# An antibody Fv against bacterial dTDP-4-dehydrorhamnose 3,5-epimerase

Target sequence: MTRHWQRIESLVSGSMEVPGLPGVRLDTIPVFPDPRGTLHELFRVDEVPPGFQPLMACSSWSHSGVVRGPHQHVQQDDYFTFAGPSDFLVALWDARPGAAGADRGWLIEAGQTHPLHIYVPRGVVHGYKNVGSVSGLVVTVTSLLYRGWGRRDPVDEIRHELDPKVPYVFPEV

Starting binder, with its heavy chain (HC) and light chain (LC) each numbered sequentially: VH: EVQLEESGGGLVTPGGSLRLSCAASGYTIGNQPHSWVRQTPEKRLEWVAFITANSGQTSYPDTVKGRFTISRDDAKNTLYLQMSSLQSEDTAMYYCTRHADFTFKYWGRGTTLTVSS VL: QAVVTQESALTTSPGETVTLTCRSSTGDVGGVYTANWVQEKPDHLFTGLIGATDLRSAGVPVRFSGSLIGGKAALTITGAQTEDEAIYFCALRHILTWVFGGGTKLTVL

A model of the two together, with the target as the first chain:
Amino acid sequence: MTRHWQRIESLVSGSMEVPGLPGVRLDTIPVFPDPRGTLHELFRVDEVPPGFQPLMACSSWSHSGVVRGPHQHVQQDDYFTFAGPSDFLVALWDARPGAAGADRGWLIEAGQTHPLHIYVPRGVVHGYKNVGSVSGLVVTVTSLLYRGWGRRDPVDEIRHELDPKVPYVFPEV
Amino acid sequence: EVQLEESGGGLVTPGGSLRLSCAASGYTIGNQPHSWVRQTPEKRLEWVAFITANSGQTSYPDTVKGRFTISRDDAKNTLYLQMSSLQSEDTAMYYCTRHADFTFKYWGRGTTLTVSS
Amino acid sequence: QAVVTQESALTTSPGETVTLTCRSSTGDVGGVYTANWVQEKPDHLFTGLIGATDLRSAGVPVRFSGSLIGGKAALTITGAQTEDEAIYFCALRHILTWVFGGGTKLTVL
Repeated sequence: MTRHWQRIESLVSGSMEVPGLPGVRLDTIPVFPDPRGTLHELFRVDEVPPGFQPLMACSSWSHSGVVRGPHQHVQQDDYFTFAGPSDFLVALWDARPGAAGADRGWLIEAGQTHPLHIYVPRGVVHGYKNVGSVSGLVVTVTSLLYRGWGRRDPVDEIRHELDPKVPYVFPEV
Repeated sequence: EVQLEESGGGLVTPGGSLRLSCAASGYTIGNQPHSWVRQTPEKRLEWVAFITANSGQTSYPDTVKGRFTISRDDAKNTLYLQMSSLQSEDTAMYYCTRHADFTFKYWGRGTTLTVSS
Repeated sequence: QAVVTQESALTTSPGETVTLTCRSSTGDVGGVYTANWVQEKPDHLFTGLIGATDLRSAGVPVRFSGSLIGGKAALTITGAQTEDEAIYFCALRHILTWVFGGGTKLTVL
């Protein structure tokens, strides 16, 4: 059980590293509205964190109330976009060597009311819950191809939600 | 300390226009979602406008759509509500509110709009 | 537009558990809507307590909780205190629109 939760309420414009969680970065999303709707960029190679090499993009749709994760990657870094539909509560834990592990967690509001990119490097455990009433979209730009070139490799994922002795549990709210 | 201070209310004749202002302090207004909510003389609360963090996507109930515009000036840390084609039903105390934890968490003290002939 | 219905008034005593409810004419909370709960104390002092139906806002006493009961939103005060005497509004959210209920006047005697 996580004993210490930190809510991240303040996000200044631009980018910030999450306090106490090295290498995890929040970026604001400029959104360009017009009479037809809106447009926003998912990533730019001149703006992503140094050393992040985007190779693939995917999207997931989650029904209301659904939690995805918690899980982590061994060699993959993720650049998430939470820009709607719906809102998400995002939970993070640092499973990297020497870190607090499951003892300390971070909570971030992200989605249609609070558009954010979240950079999650390998070794950071993450999960997100659709807290709205409609299906929600999360776009992920990844530093590895899903199952490698030609889909010949195993998935780079440790799925903590499948572990019966799970130390990483998405908080009940 | 998060503080919100509304101003610009007053007496307007039907069909008139008015802009309300909300000065924010203790945080950067553009990084947080905001609403305008009004309390009618009958003490009912009505949500009338919303703006997202950063992107500035807006929404309105049908009762004010096309007449009210929420906007924000990040350099002045100020939220606005531009109102036009005002009617007697728009008479209310108007609050600006900052969303947090997916709710209307922080509220100002309000500014009064009266629409009468 | 939806009609959002709350009890007009409830009375409780210090130490008792009380539950306020909130429903919509046009759909279930948890299906179509999520719920927000807002407290109004004297001199127009408003504060948000609960968002996303069951997320207690930071700094809100743990005696306040949000839940779903049969398609309605519920605000439960476990061990009511005299300072909890207030008007409690729910707001039901769909996507980026909100509709407030009429509010429940809670009296703590």

All structures and outcomes here are computed predictions, and none has been verified by measurement.

## 1. HC p.Arg98Tyr

With HC p.Arg98Tyr, does the binder become less sticky toward the target?

Prediction: No, it is about equally sticky, and the starting design remains the parent. In CDR-H3, arginine only grazes target Glu9, whereas tyrosine hydrogen-bonds to it. HC Thr28 also gains contact with target Val12, but these additions bring no clear benefit.

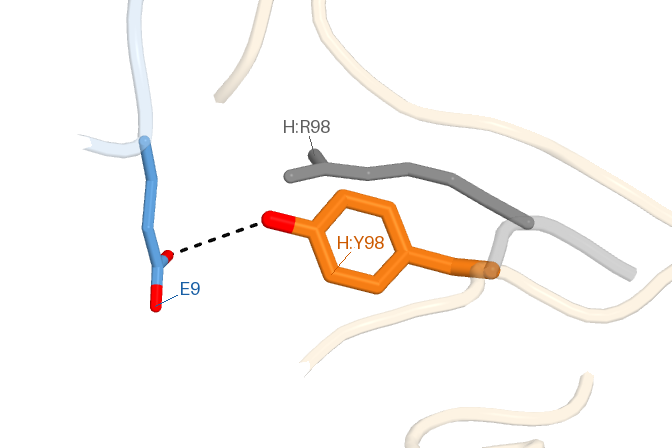
HC p.Arg98Tyr beside target Glu9, with the old side chain gray, the new one orange and the target residue blue. Throughout, dashed lines are the polar contacts of just the one model drawn; the text counts only contacts that most of the models share.

## 2. LC p.Asp54Gln

How is binding affected by LC p.Asp54Gln?

Prediction: Positively, and this variant becomes the parent. Both side chains at this CDR-L2 position merely brush target Val173, so the contacts do not explain the gain. Removing a negative charge near the end of the target chain may help.

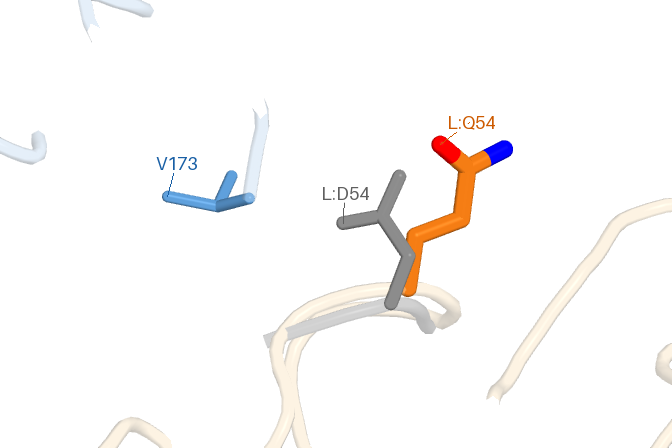
LC p.Asp54Gln beside target Val173.

## 3. LC p.Gly31Ser

What does LC p.Gly31Ser do to binding?

Prediction: It enhances modelled binding and is carried forward. This CDR-L1 residue hardly reaches target Ser133 before or after. With no new contact to credit, one possibility is that replacing flexible glycine steadies the loop.

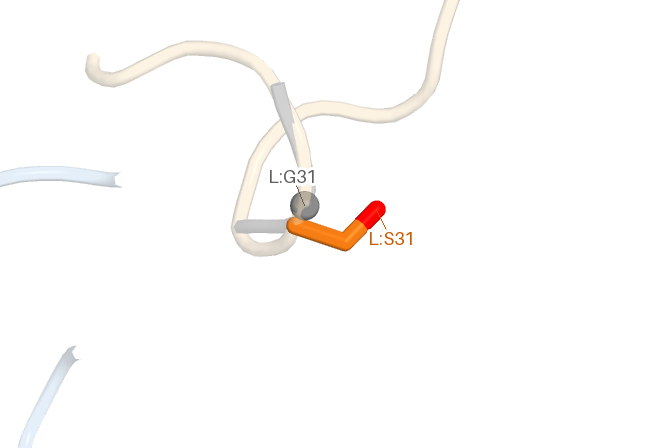
LC p.Gly31Ser, with no target residue near enough to be drawn.

## 4. LC p.Ala52Phe

Could LC p.Ala52Phe boost affinity for the target?

Prediction: No, it likely reduces binding greatly, and the parent stays. The CDR-L2 alanine rests against target Val131. The variant cannot be placed reliably on the target, so its contacts are unknown, but the ring may be too large for a space that suits a methyl group.

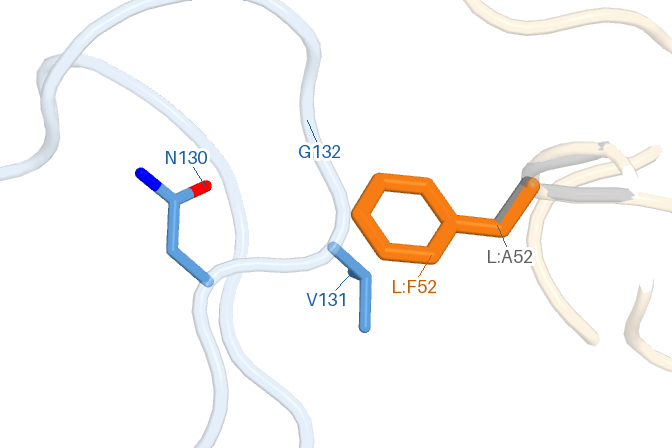
LC p.Ala52Phe overlaid on the parent's pose, with target Asn130, Val131 and Gly132.

## 5. HC p.Asp101Phe

Is the HC p.Asp101Phe variant better than the parent, worse or tied?

Prediction: Far better, and it becomes the parent. The CDR-H3 aspartate forms a salt bridge with target Arg7 but sits near the like charge of target Glu109. Phenylalanine keeps the backbone hydrogen bond to Glu109 and nestles among target Arg7, Ile8, Glu9, Leu89, Leu107, Ile108 and Glu109. Covering this partly hydrophobic patch and relieving the repulsion probably outweigh the lost salt bridge.

CDR-H1 contacts shift too. HC Asn31 gives up its contacts with target Ser10 and its hydrogen bond to the backbone of target Val12, gaining hydrogen bonds to target Ser13 and His114. HC Gln32 gains one to the backbone of target Glu9.

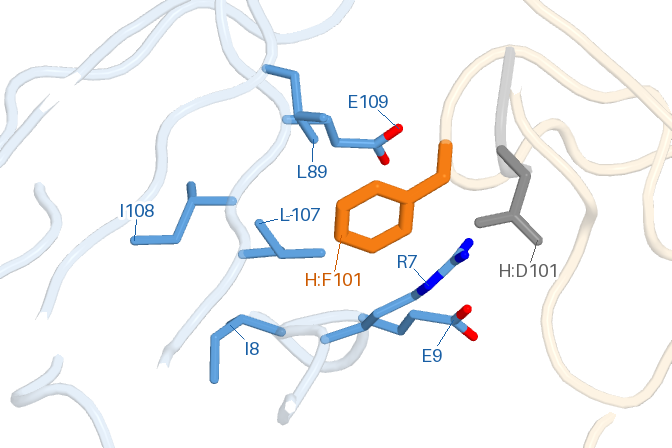
HC p.Asp101Phe among target Arg7, Ile8, Glu9, Leu89, Leu107, Ile108 and Glu109.

## 6. LC p.Ser31Asn

Does LC p.Ser31Asn make the binder less sticky?

Prediction: No, it is about as sticky, so serine stays. Asparagine, like serine, only skims target Ser133. This fits the idea that the earlier CDR-L1 gain comes from losing glycine's flexibility.

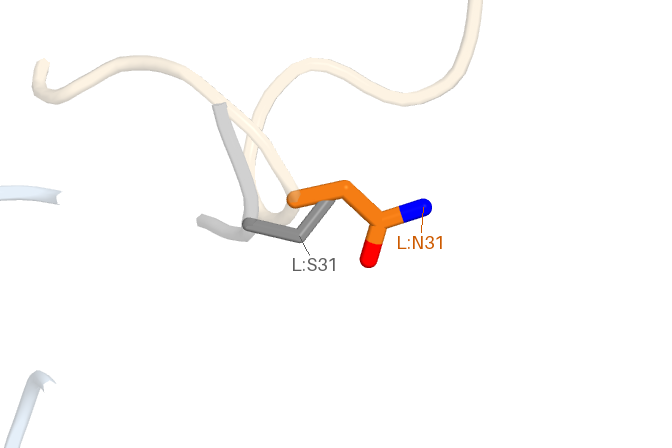
LC p.Ser31Asn, with no target residue close enough to show.

## 7. LC p.Ser57Met

How does binding respond to LC p.Ser57Met?

Prediction: Hardly at all, and the parent is kept. Serine and methionine both make only marginal contact with target Arg7 from CDR-L2, so the longer side chain apparently finds little to grip. Elsewhere, HC Phe102 gains contact with target Phe88.

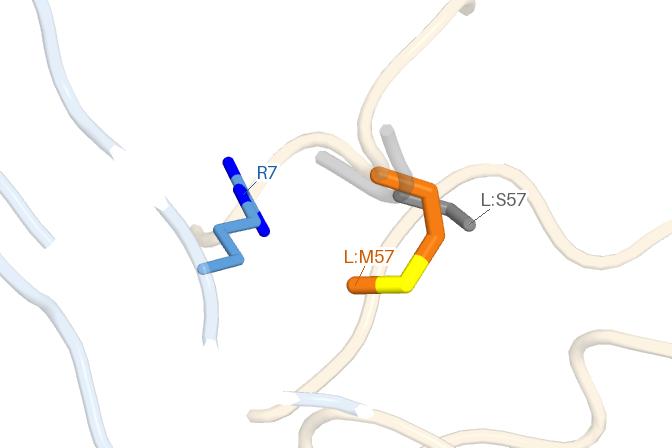
LC p.Ser57Met beside target Arg7.

## 8. HC p.Thr52Ile

What effect does HC p.Thr52Ile have on binding?

Prediction: It leaves computed binding about unchanged and is not adopted. The CDR-H2 threonine lies against target Thr113, and isoleucine reaches target Pro115 as well. However, HC Asn54 loses its hydrogen bond to that proline's backbone, which may offset the added nonpolar contact.

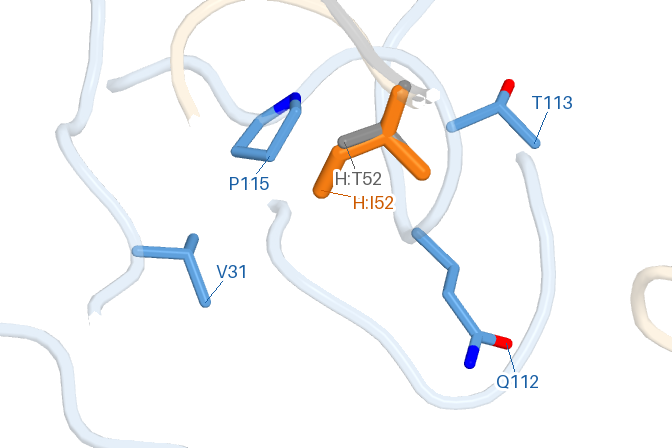
HC p.Thr52Ile with target Val31, Gln112, Thr113 and Pro115.

## 9. LC p.Ser57Gln

Could LC p.Ser57Gln strengthen the hold on the target?

Prediction: No, binding likely stays level, and serine remains. Glutamine is just as peripheral to target Arg7, and HC Phe102 again picks up target Phe88. Neither a polar nor a nonpolar extension helps, suggesting that this CDR-L2 side chain contributes little.

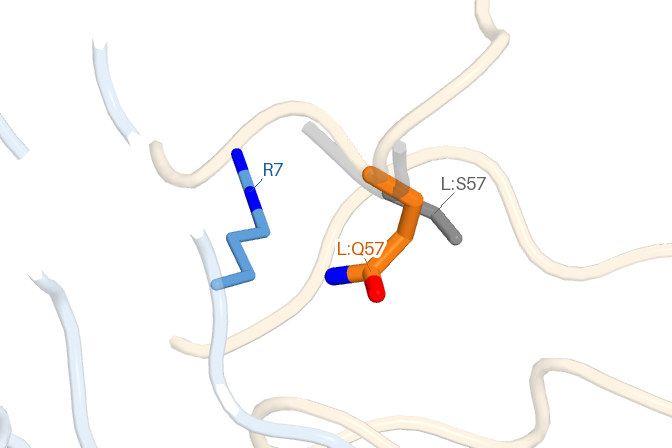
LC p.Ser57Gln beside target Arg7.

## 10. LC p.Ala58Gly

Which tag fits LC p.Ala58Gly: better, worse or tie?

Prediction: Tie, so the parent stands. Alanine in CDR-L2 leans on target Arg7, while glycine scarcely touches it. The contact made by the methyl group seems dispensable.

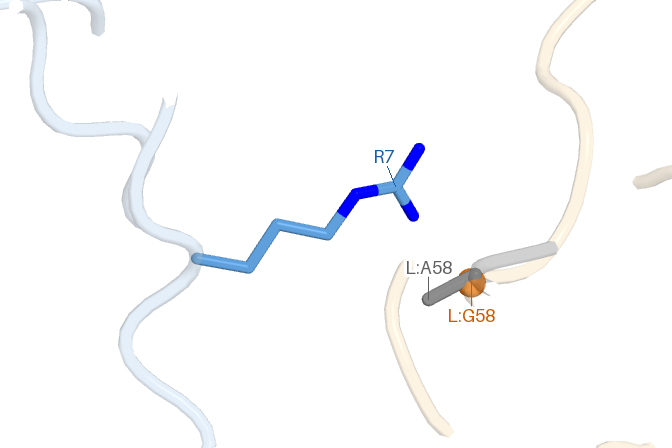
LC p.Ala58Gly beside target Arg7.

## 11. LC p.Ile95Thr

With LC p.Ile95Thr, does the binder lose stickiness?

Prediction: No, it is about equally sticky, and isoleucine is retained. Both residues sit against target Val134 from CDR-L3, and HC Pro33 gains contact with target His114. Threonine shares isoleucine's branching near the backbone, which may be enough here.

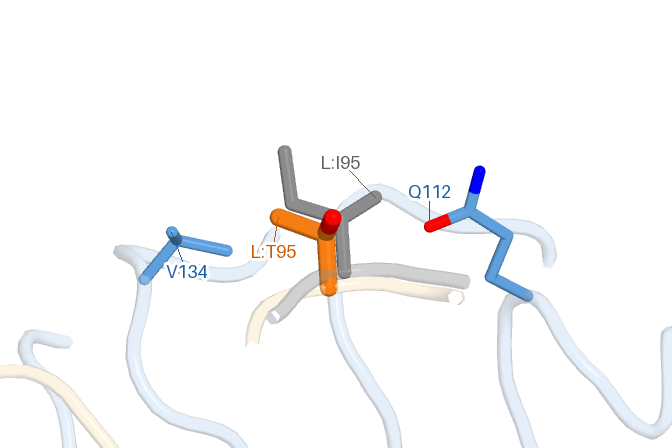
LC p.Ile95Thr with target Gln112 and Val134.

## 12. LC p.Arg93Ser

How is binding affected by LC p.Arg93Ser?

Prediction: Very negatively, so arginine stays. This CDR-L3 arginine forms a salt bridge with target Asp87, whereas short, neutral serine only brushes target Ser133. Hydrogen bonds also disappear between HC Asn31 and target Ser13, and between HC Asn54 and the backbone of target Pro115. The broken charge pair is the likeliest main cause.

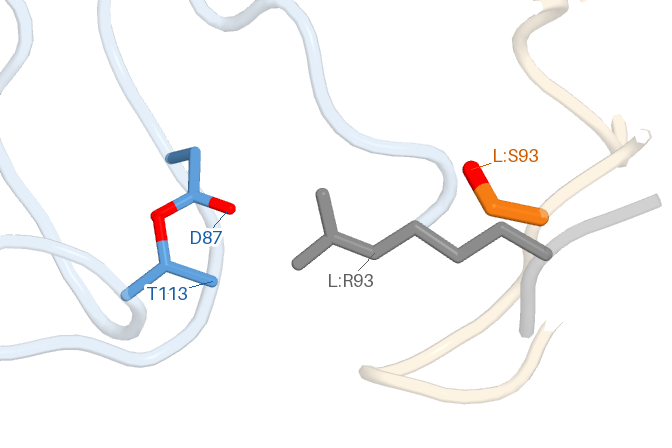
LC p.Arg93Ser with target Asp87 and Thr113.

## 13. HC p.Gln32His

What does HC p.Gln32His do to binding?

Prediction: It leaves expected binding much the same, and the parent is kept. The CDR-H1 glutamine hydrogen-bonds to the backbone of target Glu9, while histidine makes only glancing contact with target Glu9, Ser10, Leu11 and His114. A new hydrogen bond from HC Ser55 to the backbone of target Val31 may compensate.

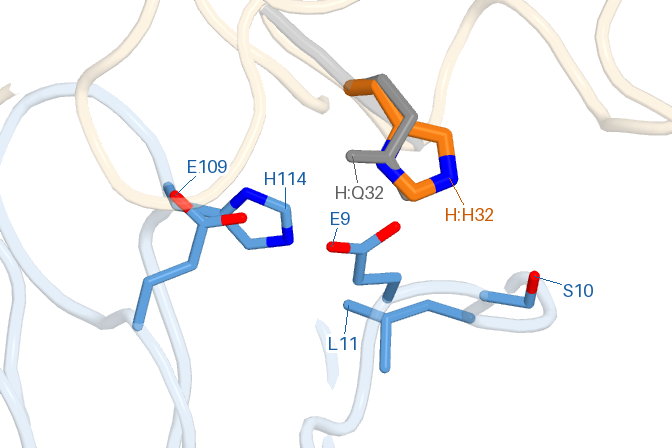
HC p.Gln32His with target Glu9, Ser10, Leu11, Glu109 and His114.

## 14. HC p.Gln57Val

Could HC p.Gln57Val raise affinity?

Prediction: No, binding likely stays level, and glutamine remains. This CDR-H2 position trades contact with target Thr38 for contact with target Pro33. Valine suits a nonpolar proline ring, but the exchange appears roughly even.

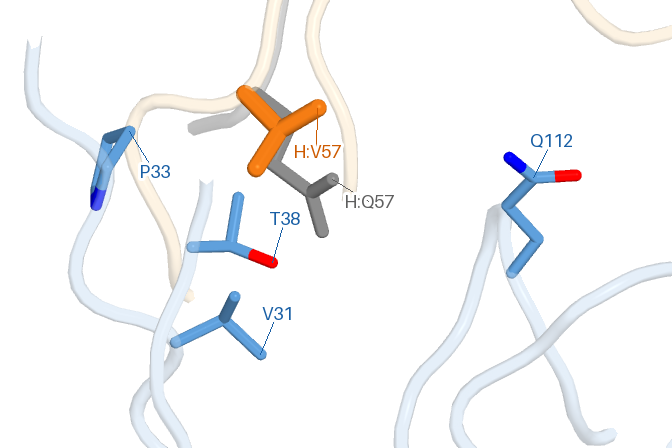
HC p.Gln57Val with target Val31, Pro33, Thr38 and Gln112.

## 15. HC p.Asn31His

Does HC p.Asn31His come out better, worse or tied?

Prediction: Tied, so asparagine stays in CDR-H1. Histidine loses asparagine's hydrogen bonds to target Ser13 and the backbone of target Leu11, along with its contact with target Val12. It still rests on Leu11 and Ser13 and keeps the backbone hydrogen bond to target His114. HC Arg98 gains a hydrogen bond to target Ser10, perhaps balancing the losses.

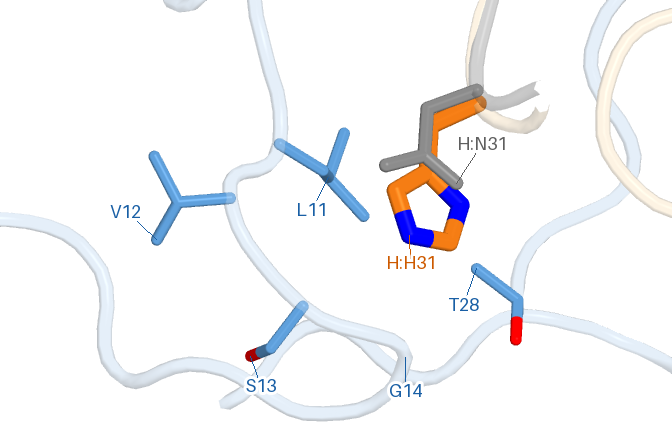
HC p.Asn31His with target Leu11, Val12, Ser13, Gly14 and Thr28.

## 16. HC p.Asn54Ser

Is the binder less sticky with HC p.Asn54Ser?

Prediction: No, it is about as sticky, and the parent stands. The CDR-H2 asparagine contacts target Thr28 and hydrogen-bonds to the backbone of target Pro115. The shorter serine hardly reaches target Thr28, Ile29 or Pro115. That hydrogen bond seems worth little, possibly because water can replace it.

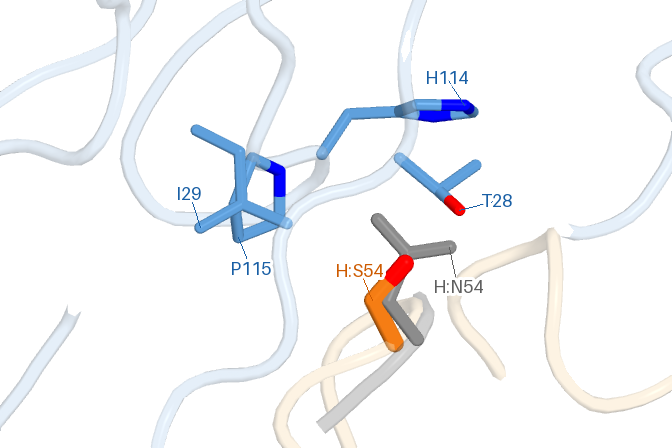
HC p.Asn54Ser with target Thr28, Ile29, His114 and Pro115.

## 17. LC p.Thr34Val

How is binding affected by LC p.Thr34Val?

Prediction: It isn't, really, and threonine is kept. These similarly shaped CDR-L1 residues both fit against target Gly132 and Ser133, suggesting that the hydroxyl is unnecessary. LC Leu55 gains contact with target Leu89, without evident benefit.

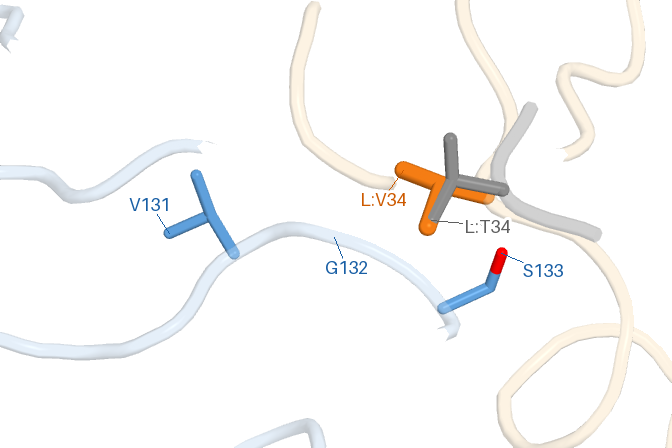
LC p.Thr34Val with target Val131, Gly132 and Ser133.

## What this target wants from a binder

The best design carries LC p.Asp54Gln, LC p.Gly31Ser and HC p.Asp101Phe. It is predicted to bind far better than the starting design, and its interface is modelled with confidence.

Final sequence: VH: EVQLEESGGGLVTPGGSLRLSCAASGYTIGNQPHSWVRQTPEKRLEWVAFITANSGQTSYPDTVKGRFTISRDDAKNTLYLQMSSLQSEDTAMYYCTRHAFFTFKYWGRGTTLTVSS VL: QAVVTQESALTTSPGETVTLTCRSSTGDVGSVYTANWVQEKPDHLFTGLIGATQLRSAGVPVRFSGSLIGGKAALTITGAQTEDEAIYFCALRHILTWVFGGGTKLTVL

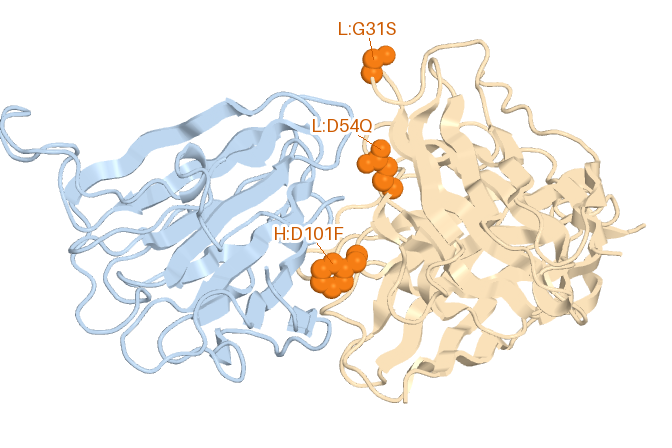
The whole final complex, with the target pale blue, the binder pale orange and the side chains that differ from the start as orange spheres.

The predictions favor a large hydrophobic side chain at HC 101, where phenylalanine covers the patch around target Leu89, Leu107 and Ile108, beside the contacts of HC Phe102. They also favor a long, positive side chain at LC 93 to pair with target Asp87, and probably a small one at LC 52 against target Val131. Each of these preferences rests on a single replacement.

At the rim, the predictions prefer neutral glutamine to aspartate at LC 54, and serine or asparagine to glycine at LC 31. The replacements tried at HC 31, 32, 52, 54, 57 and 98 and at LC 34, 57, 58 and 95 make little difference, so an extra contact alone does not promise a gain. The choices predicted to be most worth avoiding are an acidic residue at HC 101 near target Glu109, bulk at LC 52 and loss of the LC Arg93 salt bridge.